The target was a Bacteroidales protein containing a DNA mismatch repair MutS-like N-terminal domain, and this sequence may cover just one domain of it: MNGKPNVEPPWMSLKRLIETRMVEILCKEQGNRKYIRLYGAGEYWHAYEESACQLSRIFTECETALFRHKDYPFPVVMVSIPDSELRTYIRQHIPVCDKPDYKKLLVAELSVSEYRAWHEHAVKEFL

The starting binder was an antibody Fv: VH: EVQLVQSGAEVKKPGESLKISCKGSGYFFTMYPMGWVRQMPGKGLEWMGIIEPYNSATRYSPSFQGQVTISADKSITTAYLQWSSLKASDTAMYYCARIVFVNFIGLSHWGQGTLVTVSS VL: DIVMTQTPLSSPVTLGQPASISCRSSQSLVNSDGYNDLYWLQQRPGQPPRLLIYEASYRASGVPDRFSGSGAGTDFTLKISRVEAEDVGVYYCMQSLQLPLTFGGGTKVEIK

Predicted structure:
């Protein structure tokens, strides 16, 4: 059976997100200490940098990935969770913003030093 | 940790059917395509085809189209490579590999290989 | 199909000496984001292939810094600055710009 790209697989949706919106997303993460911003792609939700750090602290069933982006000198850290995990969580933690492809969650404040240590550890593990 | 664990070695006769497996763990199985690669004894690597486990879409290398069937069962995070009628020329090592196309580190993980021997 | 041509076919080297492997593609491997979709794989005797270099020049996790990749477009090079015994094996380049994925023919590195 040969598939056609008229049904977009999750990795293709994610690739487009990274290629077209990464500058916007990372700008929002600068100075972010209290929100998790989540971007939907198929049955998964993805968070970046400070939001990814916070997401990984809340969800034990998460996946961490690194990638390079041409406009940044450092690797970008992404953390992903299944939609089922997010749906369970938001039943008890109402999102500040709740759209089909985007959610914003209010969480406990993240210190800059905690984020930096987490980022260094993630990069070291994958390099 | 990402792992791809393949089924064990097979010794078969020409004309027999065979289905070998590759179980992925440590990652979200439906996020990445899975590929199959053949290595004939003493030869290089040959791309056989790819499956997208999310929707079971497959794409075969032209030389393998119609020769094998690639499939997946996402409920058990397993991909398969299958022959309906083996030939002696199918004797080879077969690898599965997780495919990452852009901006992720790795075409990164390969199974340990499944040796298939087809002889009278 | 993108044809990948590797040279040399075999590279016998003295321990501690450098090795250089060339890969040429039949068309540019630069993708729409400006990255080269070129990968280097190492296959030690009796083992599956493993990723060595991604996007032409970046070392995969756990790869020693004596390995370096360079090049762009259609011409790429893998260098080992000082060959060690554990570097014996076959090295393949691979493109992932388009399907079908295609490999170079391989370069055997061996100690003489």
């Amino acid at each position: 059976m040969n598939g056609k790209p008229n049904v977009e697989p999750p990795w293709m949706s994610l690739k487009r997100l990274i290629e077209t919106r990464m500058v916007e997303i990372l700008c929002k993460e600068q100075g972010n200490r209290k929100y998790i911003r989540l971007y939907g792609a198929g049955e998964y939700w993805h968070a970046y940098e400070e939001s990814a750090c916070q997401l990984s602290r809340i969800f034990t069933e998460c996946e961490t990935a690194l990638f390079r982006h041409k406009d940044y000198p450092f690797p970008v850290v992404m953390v992903s969770i299944p939609d089922s995990e997010l749906r369970t969580y938001i039943r008890q933690h109402i999102p500040v913003c709740d759209k089909p492809d985007y959610k914003k969650l209010l969480v406990a404040e993240l210190s800059v030093s905690e984020y930096r240590a987490w980022h260094e550890h993630a990069v070291k593990e994958f390099l | 940790e990402v792992q791809l664990v393949q089924s064990g070695a097979e010794v078969k006769k020409p004309g027999e059917s065979l289905k070998i497996s590759c179980k992925g763990s440590g990652y979200f199985f439906t996020m990445y395509p899975m590929g199959w690669v053949r290595q004939m004894p003493g030869k290089g690597l040959e791309w056989m085809g790819i499956i997208e486990p999310y929707n079971s879409a497959t794409r075969y290398s032209p030389s393998f189209q119609g020769q094998v069937t690639i499939s997946a069962d996402k409920s058990i995070t397993t991909a398969y490579l299958q022959w309906s009628s083996l030939k002696a020329s199918d004797t080879a090592m077969y690898y599965c590999a997780r495919i990452v196309f852009v901006n992720f580190i790795g075409l990164s993980h390969w199974g340990q290989g499944t040796l298939v021997t087809v002889s009278s | 199909d993108i044809v990948m041509t590797q040279t040399p076919l075999s590279s016998p080297v003295t321990l501690g000496q450098p090795a250089s492997i060339s890969c040429r593609s039949s068309q540019s491997l630069v993708n729409s984001d400006g990255y080269n979709d070129l990968y280097w794989l190492q296959q030690r005797p009796g083992q599956p292939p493993r990723l060595l270099i991604y996007e032409a020049s970046y070392r995969a996790s756990g790869v020693p810094d004596r390995f370096s990749g360079s090049g762009a477009g259609t011409d790429f090079t893998l260098k080992i600055s000082r060959v060690e015994a554990e570097d014996v094996g076959v090295y393949y380049c691979m493109q992932s710009l388009q399907l079908p994925l295609t490999f170079g023919g391989g370069t055997k590195v061996e100690i003489k």

Binder residues are marked HC (heavy chain) or LC (light chain), and unmarked residues belong to the target. Numbering is sequential along each chain rather than by an antibody scheme. Every structure and outcome here was computed, not measured in a lab.

The site spanned helices, strands and loops. CDR-H1 lay against the strand residues Tyr44, Glu63 and Ser80 and reached the helical Trp11 and Leu14, while CDR-H2 met Pro9 and Pro10. CDR-H3 stretched from that helix to Leu66 and Phe67, and the light chain covered the loop from Arg68 to Lys70.

## Candidate 1: LC p.Tyr35Phe

The CDR-L1 mutation LC p.Tyr35Phe outperformed the starting design in silico. The tyrosine had rested against His69 and Lys70, and phenylalanine kept both contacts while adding Arg68. The hydroxyl had shown no hydrogen bond to the target, so removing it may have let the ring settle along the loop without burying an unpaired polar group. The mutation was carried forward.

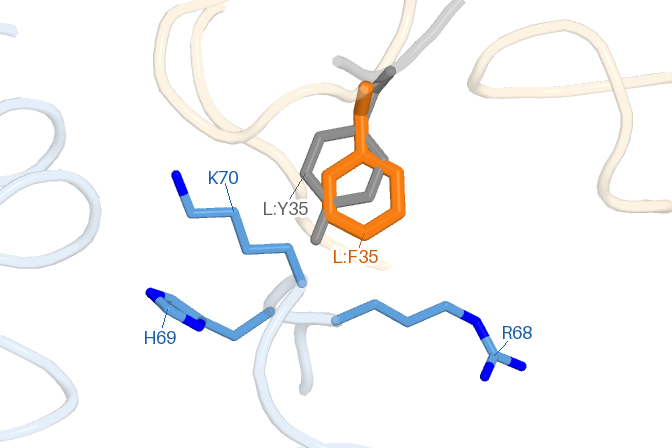
LC p.Tyr35Phe beside Arg68, His69 and Lys70, with the old side chain in gray, the new one in orange and target residues in blue. Dashes in these pictures mark polar contacts in a single prediction; the text follows the consensus of the predictions, so the two can differ.

## Candidate 2: HC p.Phe28Leu

In CDR-H1, HC p.Phe28Leu was predicted to destabilize the complex severely relative to the best design so far. Phenylalanine had covered Tyr44, Cys62, Glu63, Ser80, Ile81 and Pro82, with a backbone hydrogen bond to Glu63. The leucine variant yielded no reliable binding geometry, so its contacts could not be read. A smaller, nonplanar side chain plausibly suited this broad patch less well, and phenylalanine stayed.

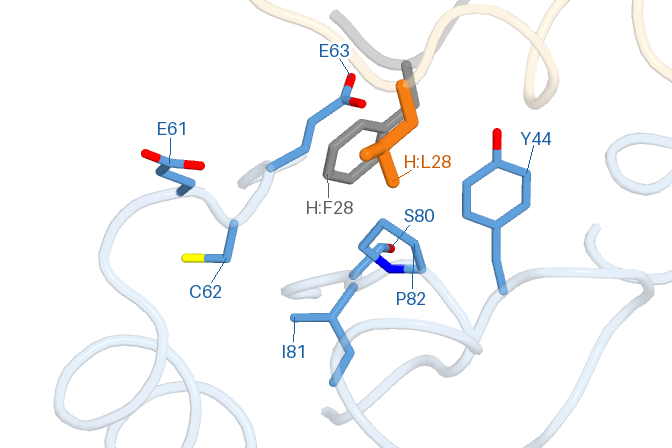
HC p.Phe28Leu among Tyr44, Glu61 to Glu63 and Ser80 to Pro82.

## Candidate 3: HC p.Tyr32Arg

With HC p.Tyr32Arg, predicted stability was essentially unchanged. This CDR-H1 tyrosine had hydrogen-bonded to Glu63; arginine formed a salt bridge instead, and HC Met31 gained contact with Ser80. The cost of stripping water from two charges may have offset their attraction. The mutation was not kept.

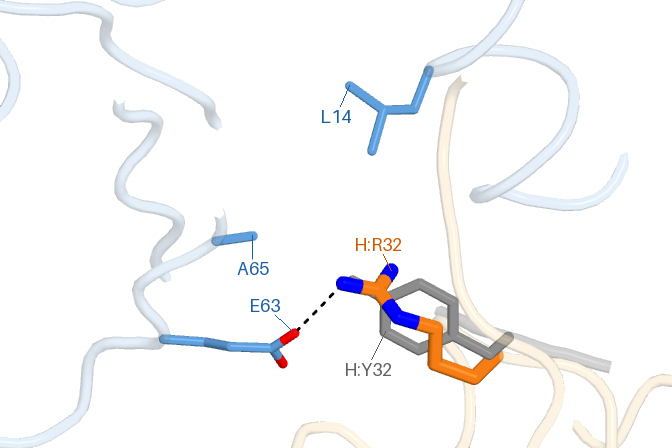
HC p.Tyr32Arg with Leu14, Glu63 and Ala65.

## Candidate 4: HC p.Ile105Thr

The candidate carrying HC p.Ile105Thr in CDR-H3 underperformed in silico. Isoleucine had paired its backbone with that of Leu66 and nestled against Leu66, Arg68, Pro75 and Leu127. The threonine variant could not be placed on the target with confidence. Its shorter, polar side chain was probably a poor match for these largely hydrophobic neighbors, and it was discarded.

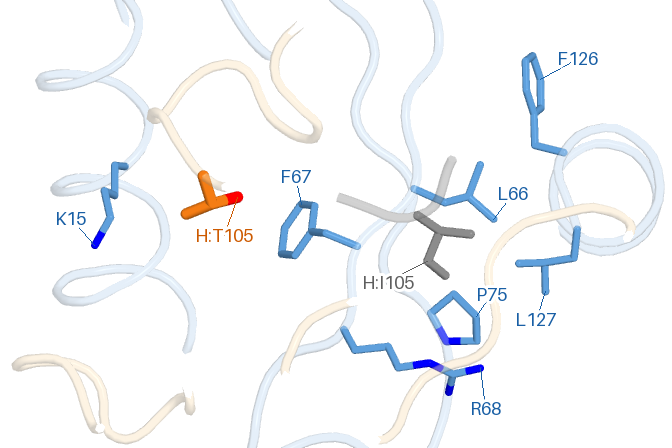
HC p.Ile105Thr, overlaid on the earlier design's pose, near Leu66, Arg68, Pro75 and Leu127.

## Candidate 5: LC p.Asp33Tyr

LC p.Asp33Tyr came out level with the best design so far in silico. The CDR-L1 aspartate had only grazed Glu19 and Lys70, whereas tyrosine lay against Glu19 and Thr20. CDR-H3 contacts shifted too: HC Val102 gained Leu14, HC Phe104 traded Leu14 and Met78 for Leu66, and HC Ile105 lost its packing against Leu66. Gains and losses may have canceled, and aspartate remained.

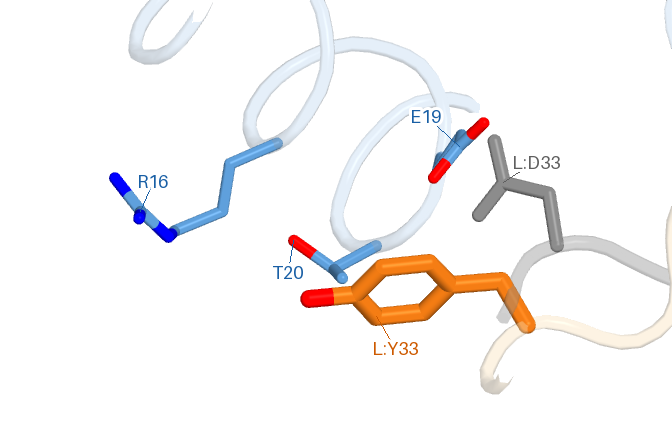
LC p.Asp33Tyr near Arg16, Glu19 and Thr20, with the old binder overlaid on the new pose.

## Candidate 6: HC p.Met31Thr

A large predicted destabilization followed HC p.Met31Thr in CDR-H1. Methionine had bridged the helical Leu14 and the strand residues Tyr44 and His46, and no dependable pose emerged for its replacement. Threonine, short and branched, likely lacked the reach and nonpolar surface to span that gap. Methionine was retained.

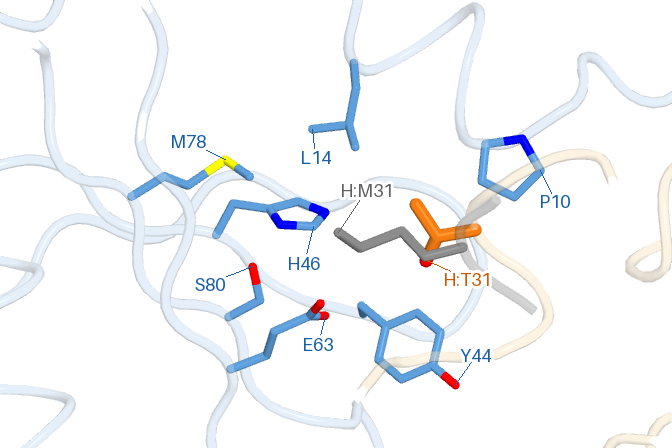
HC p.Met31Thr among target residues including Pro10, Leu14, Tyr44 and His46.

## Candidate 7: HC p.Ala57Asn and HC p.Ser108Leu

Together, HC p.Ala57Asn in CDR-H2 and HC p.Ser108Leu in CDR-H3 were predicted to stabilize the complex. Neither position touched the target consistently before or after, although HC Asn103 gained a backbone-to-backbone hydrogen bond with Arg68. An indirect effect on loop shape was possible, but the contacts did not reveal which mutation mattered. Both entered the best design so far.

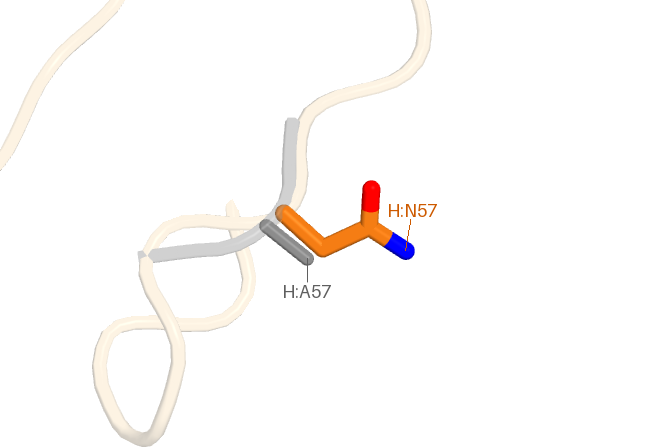
HC p.Ala57Asn, with no target residue near enough to be drawn.

## Candidate 8: HC p.Glu52Asp

Shortening a CDR-H2 side chain through HC p.Glu52Asp produced a design that outperformed candidate 7 in silico. Aspartate preserved glutamate's contact with Pro9 and added a hydrogen bond to Trp11, though the bond between HC Asn103 and Arg68 disappeared. With the charge unchanged, the benefit was probably geometric, placing the carboxylate where the indole NH could reach it. This mutation was adopted.

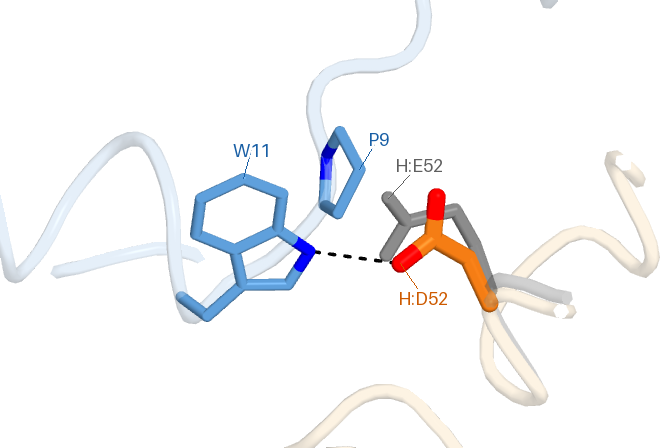
HC p.Glu52Asp next to Pro9 and Trp11.

## Candidate 9: HC p.Val102Ile and LC p.Asp33Gly

Combining HC p.Val102Ile with LC p.Asp33Gly made no appreciable difference in silico. In CDR-H3, valine had merely brushed Lys15; isoleucine pressed against Leu14 and Lys15, and HC Phe101 gained a backbone hydrogen bond to Lys15. In CDR-L1, faint contacts with His69 and Lys70 dwindled to Lys70 alone. The contacts did not explain why the added packing brought no gain, and the pair was set aside.

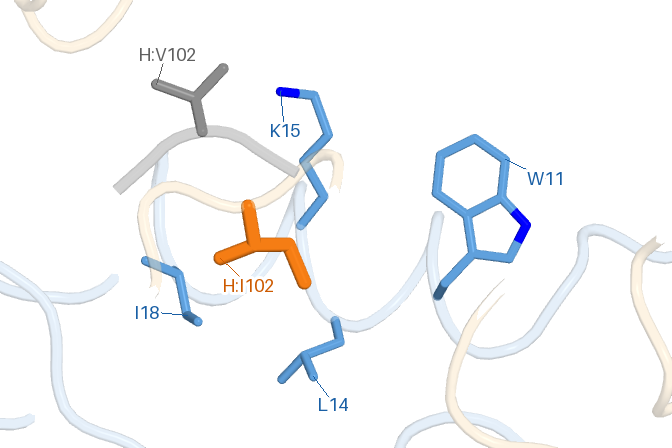
HC p.Val102Ile facing Trp11, Leu14, Lys15 and Ile18.

## Candidate 10: HC p.Phe28Leu, HC p.Pro33Phe and LC p.Asp33Gly

The trio of HC p.Phe28Leu, HC p.Pro33Phe and LC p.Asp33Gly underperformed the best design so far in silico. HC Leu28 kept the backbone bond to Glu63 but lost Cys62 and Ile81. HC Phe33 touched Trp11 as proline had, and LC Gly33 only skimmed Glu19 and Lys70. Elsewhere, HC Arg98 gained a salt bridge with Glu63, while HC Asp52 lost Pro9 and LC Phe35 lost Lys70. Thinner packing at HC position 28 was a likely cause, though this candidate could not isolate it. The combination was dropped.

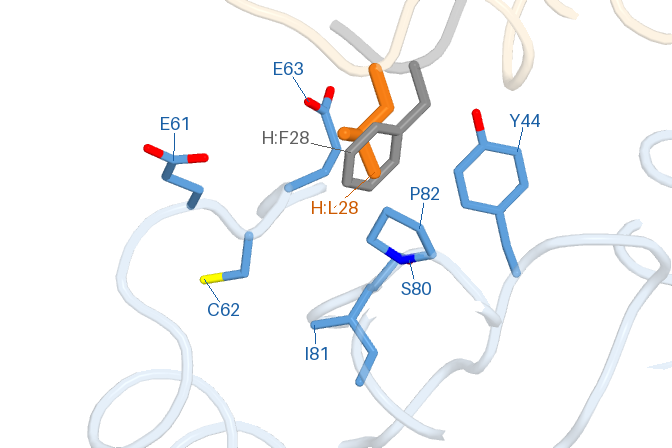
HC p.Phe28Leu with target residues including Tyr44, Cys62, Glu63 and Ile81.

## Candidate 11: LC p.Asp33Gly

On its own, LC p.Asp33Gly left predicted stability about the same. Aspartate had lightly touched His69 and Lys70, glycine grazed only Lys70, and HC Asp52 gained packing against Trp11. Since both tyrosine and glycine were tolerated, this peripheral side chain seemed to contribute little. Candidate 8 remained the best design so far.

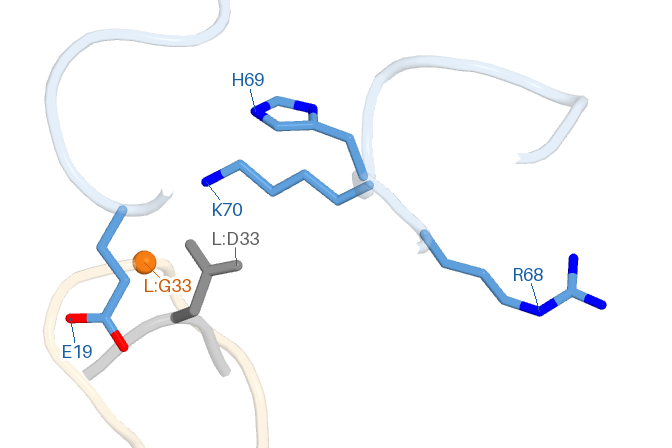
LC p.Asp33Gly near Glu19, Arg68, His69 and Lys70.

## Candidate 12: HC p.Phe28Leu

Applied alone to candidate 8, HC p.Phe28Leu was predicted to destabilize the complex. Leucine held on to Tyr44, Glu63, Ser80 and the backbone hydrogen bond, but gave up Cys62, Ile81 and Pro82. The aromatic ring's wider coverage therefore appeared to matter, and its loss could have accounted for the result of candidate 10. The mutation was rejected.

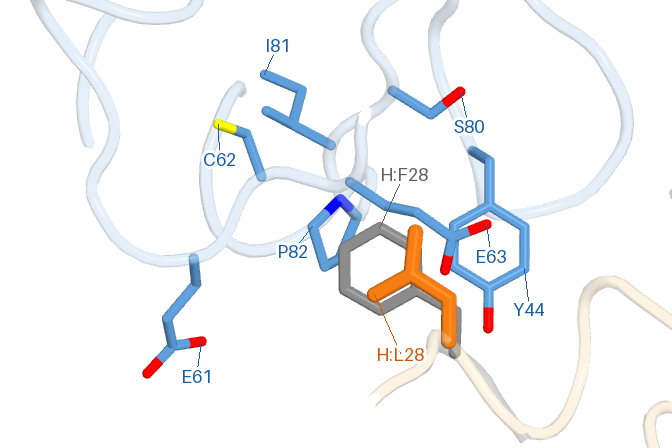
HC p.Phe28Leu beside Tyr44 and the segments Glu61 to Glu63 and Ser80 to Pro82.

## Candidate 13: HC p.Pro33Phe, HC p.Val100Ile and HC p.Val102Ile

A design joining HC p.Pro33Phe, HC p.Val100Ile and HC p.Val102Ile outperformed the best design so far in silico. In CDR-H1, HC Phe33 maintained proline's contact with Trp11. In CDR-H3, HC Ile100 newly brushed Trp11, and HC Ile102 engaged Leu14 and Lys15 where valine had scarcely reached Lys15. HC Met31 picked up Pro10 and Leu14, and HC Phe101 exchanged packing against Trp11 for a backbone hydrogen bond to Lys15. Meanwhile, HC Asp52 lost Pro9 and HC Phe104 lost Leu14.

The larger hydrophobic side chains may have fitted the helix more snugly as a group, but none was tested alone, so none could take the credit. All three were carried forward.

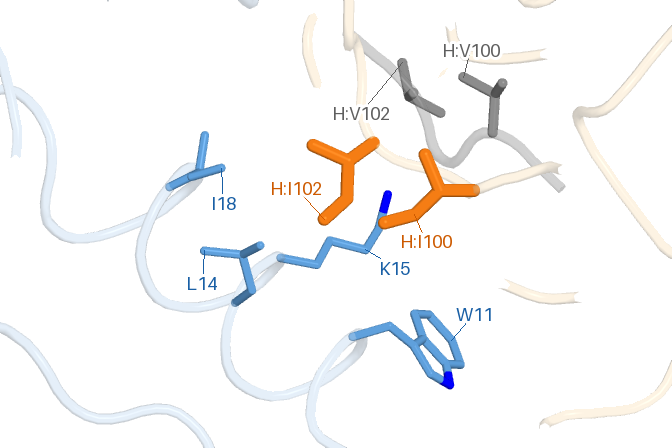
HC p.Val102Ile and HC p.Val100Ile with Trp11, Leu14, Lys15 and Ile18.

## Candidate 14: HC p.Phe28Val

HC p.Phe28Val underperformed candidate 13 in silico by a wide margin. Of the patch that phenylalanine had covered, valine reached only Tyr44 and Glu63, and the backbone hydrogen bond vanished. HC Thr30 also lost its hydrogen bonds to Glu43 and Tyr44, HC Met31 traded Tyr44 for Trp11, and HC Phe104 gained Ile18. The small side chain apparently loosened the neighboring stretch of CDR-H1, and it was not kept.

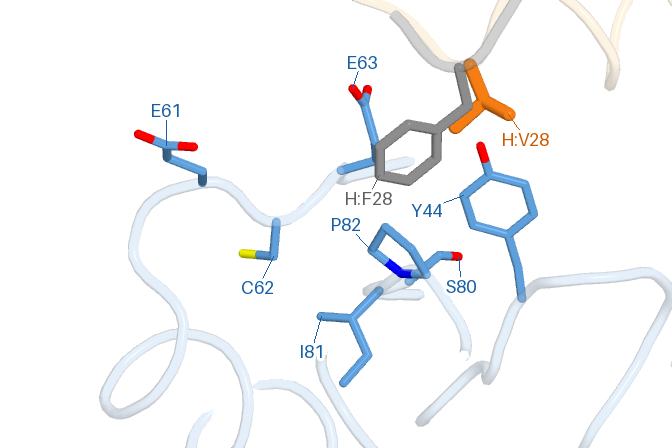
HC p.Phe28Val among Tyr44, Glu61 to Glu63 and Ser80 to Pro82.

## The resulting design

Candidate 13 was the best overall, with a confidently modelled interface, and it far outperformed the starting design in silico. It carried LC p.Tyr35Phe and the HC mutations p.Pro33Phe, p.Glu52Asp, p.Ala57Asn, p.Val100Ile, p.Val102Ile and p.Ser108Leu.

Its sequence was: VH: EVQLVQSGAEVKKPGESLKISCKGSGYFFTMYFMGWVRQMPGKGLEWMGIIDPYNSNTRYSPSFQGQVTISADKSITTAYLQWSSLKASDTAMYYCARIIFINFIGLLHWGQGTLVTVSS VL: DIVMTQTPLSSPVTLGQPASISCRSSQSLVNSDGFNDLYWLQQRPGQPPRLLIYEASYRASGVPDRFSGSGAGTDFTLKISRVEAEDVGVYYCMQSLQLPLTFGGGTKVEIK

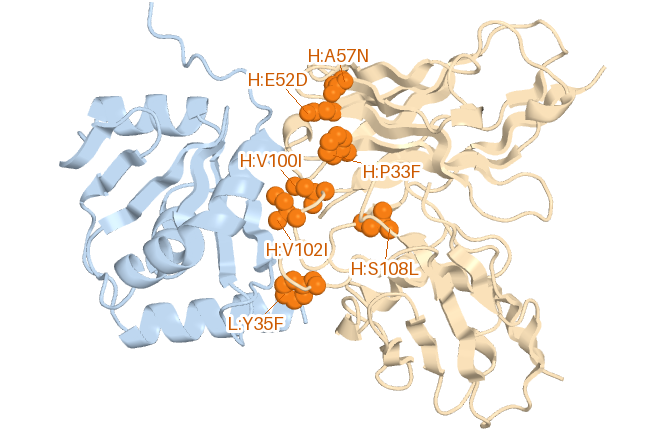
The whole final complex, with the target in pale blue, the binder in pale orange and side chains that differ from the start as orange spheres.

Against this target, the predictions favored three hydrophobic anchors: a broad aromatic ring at HC 28 over the strands, a long methionine at HC 31 between Leu14 and Tyr44, and isoleucine at HC 105 beside Leu66. They also preferred a short hydrogen-bond acceptor at HC 52 for Trp11 and phenylalanine at LC 35 along the Arg68 loop. Larger nonpolar residues at HC 33, 100 and 102 were favored only as a set, as were HC Asn57 and HC Leu108.

Neither arginine at HC 32 nor a change of size at LC 33 offered a computed advantage. Above all, the predictions argued against making the anchors at HC 28, 31 and 105 smaller or more polar.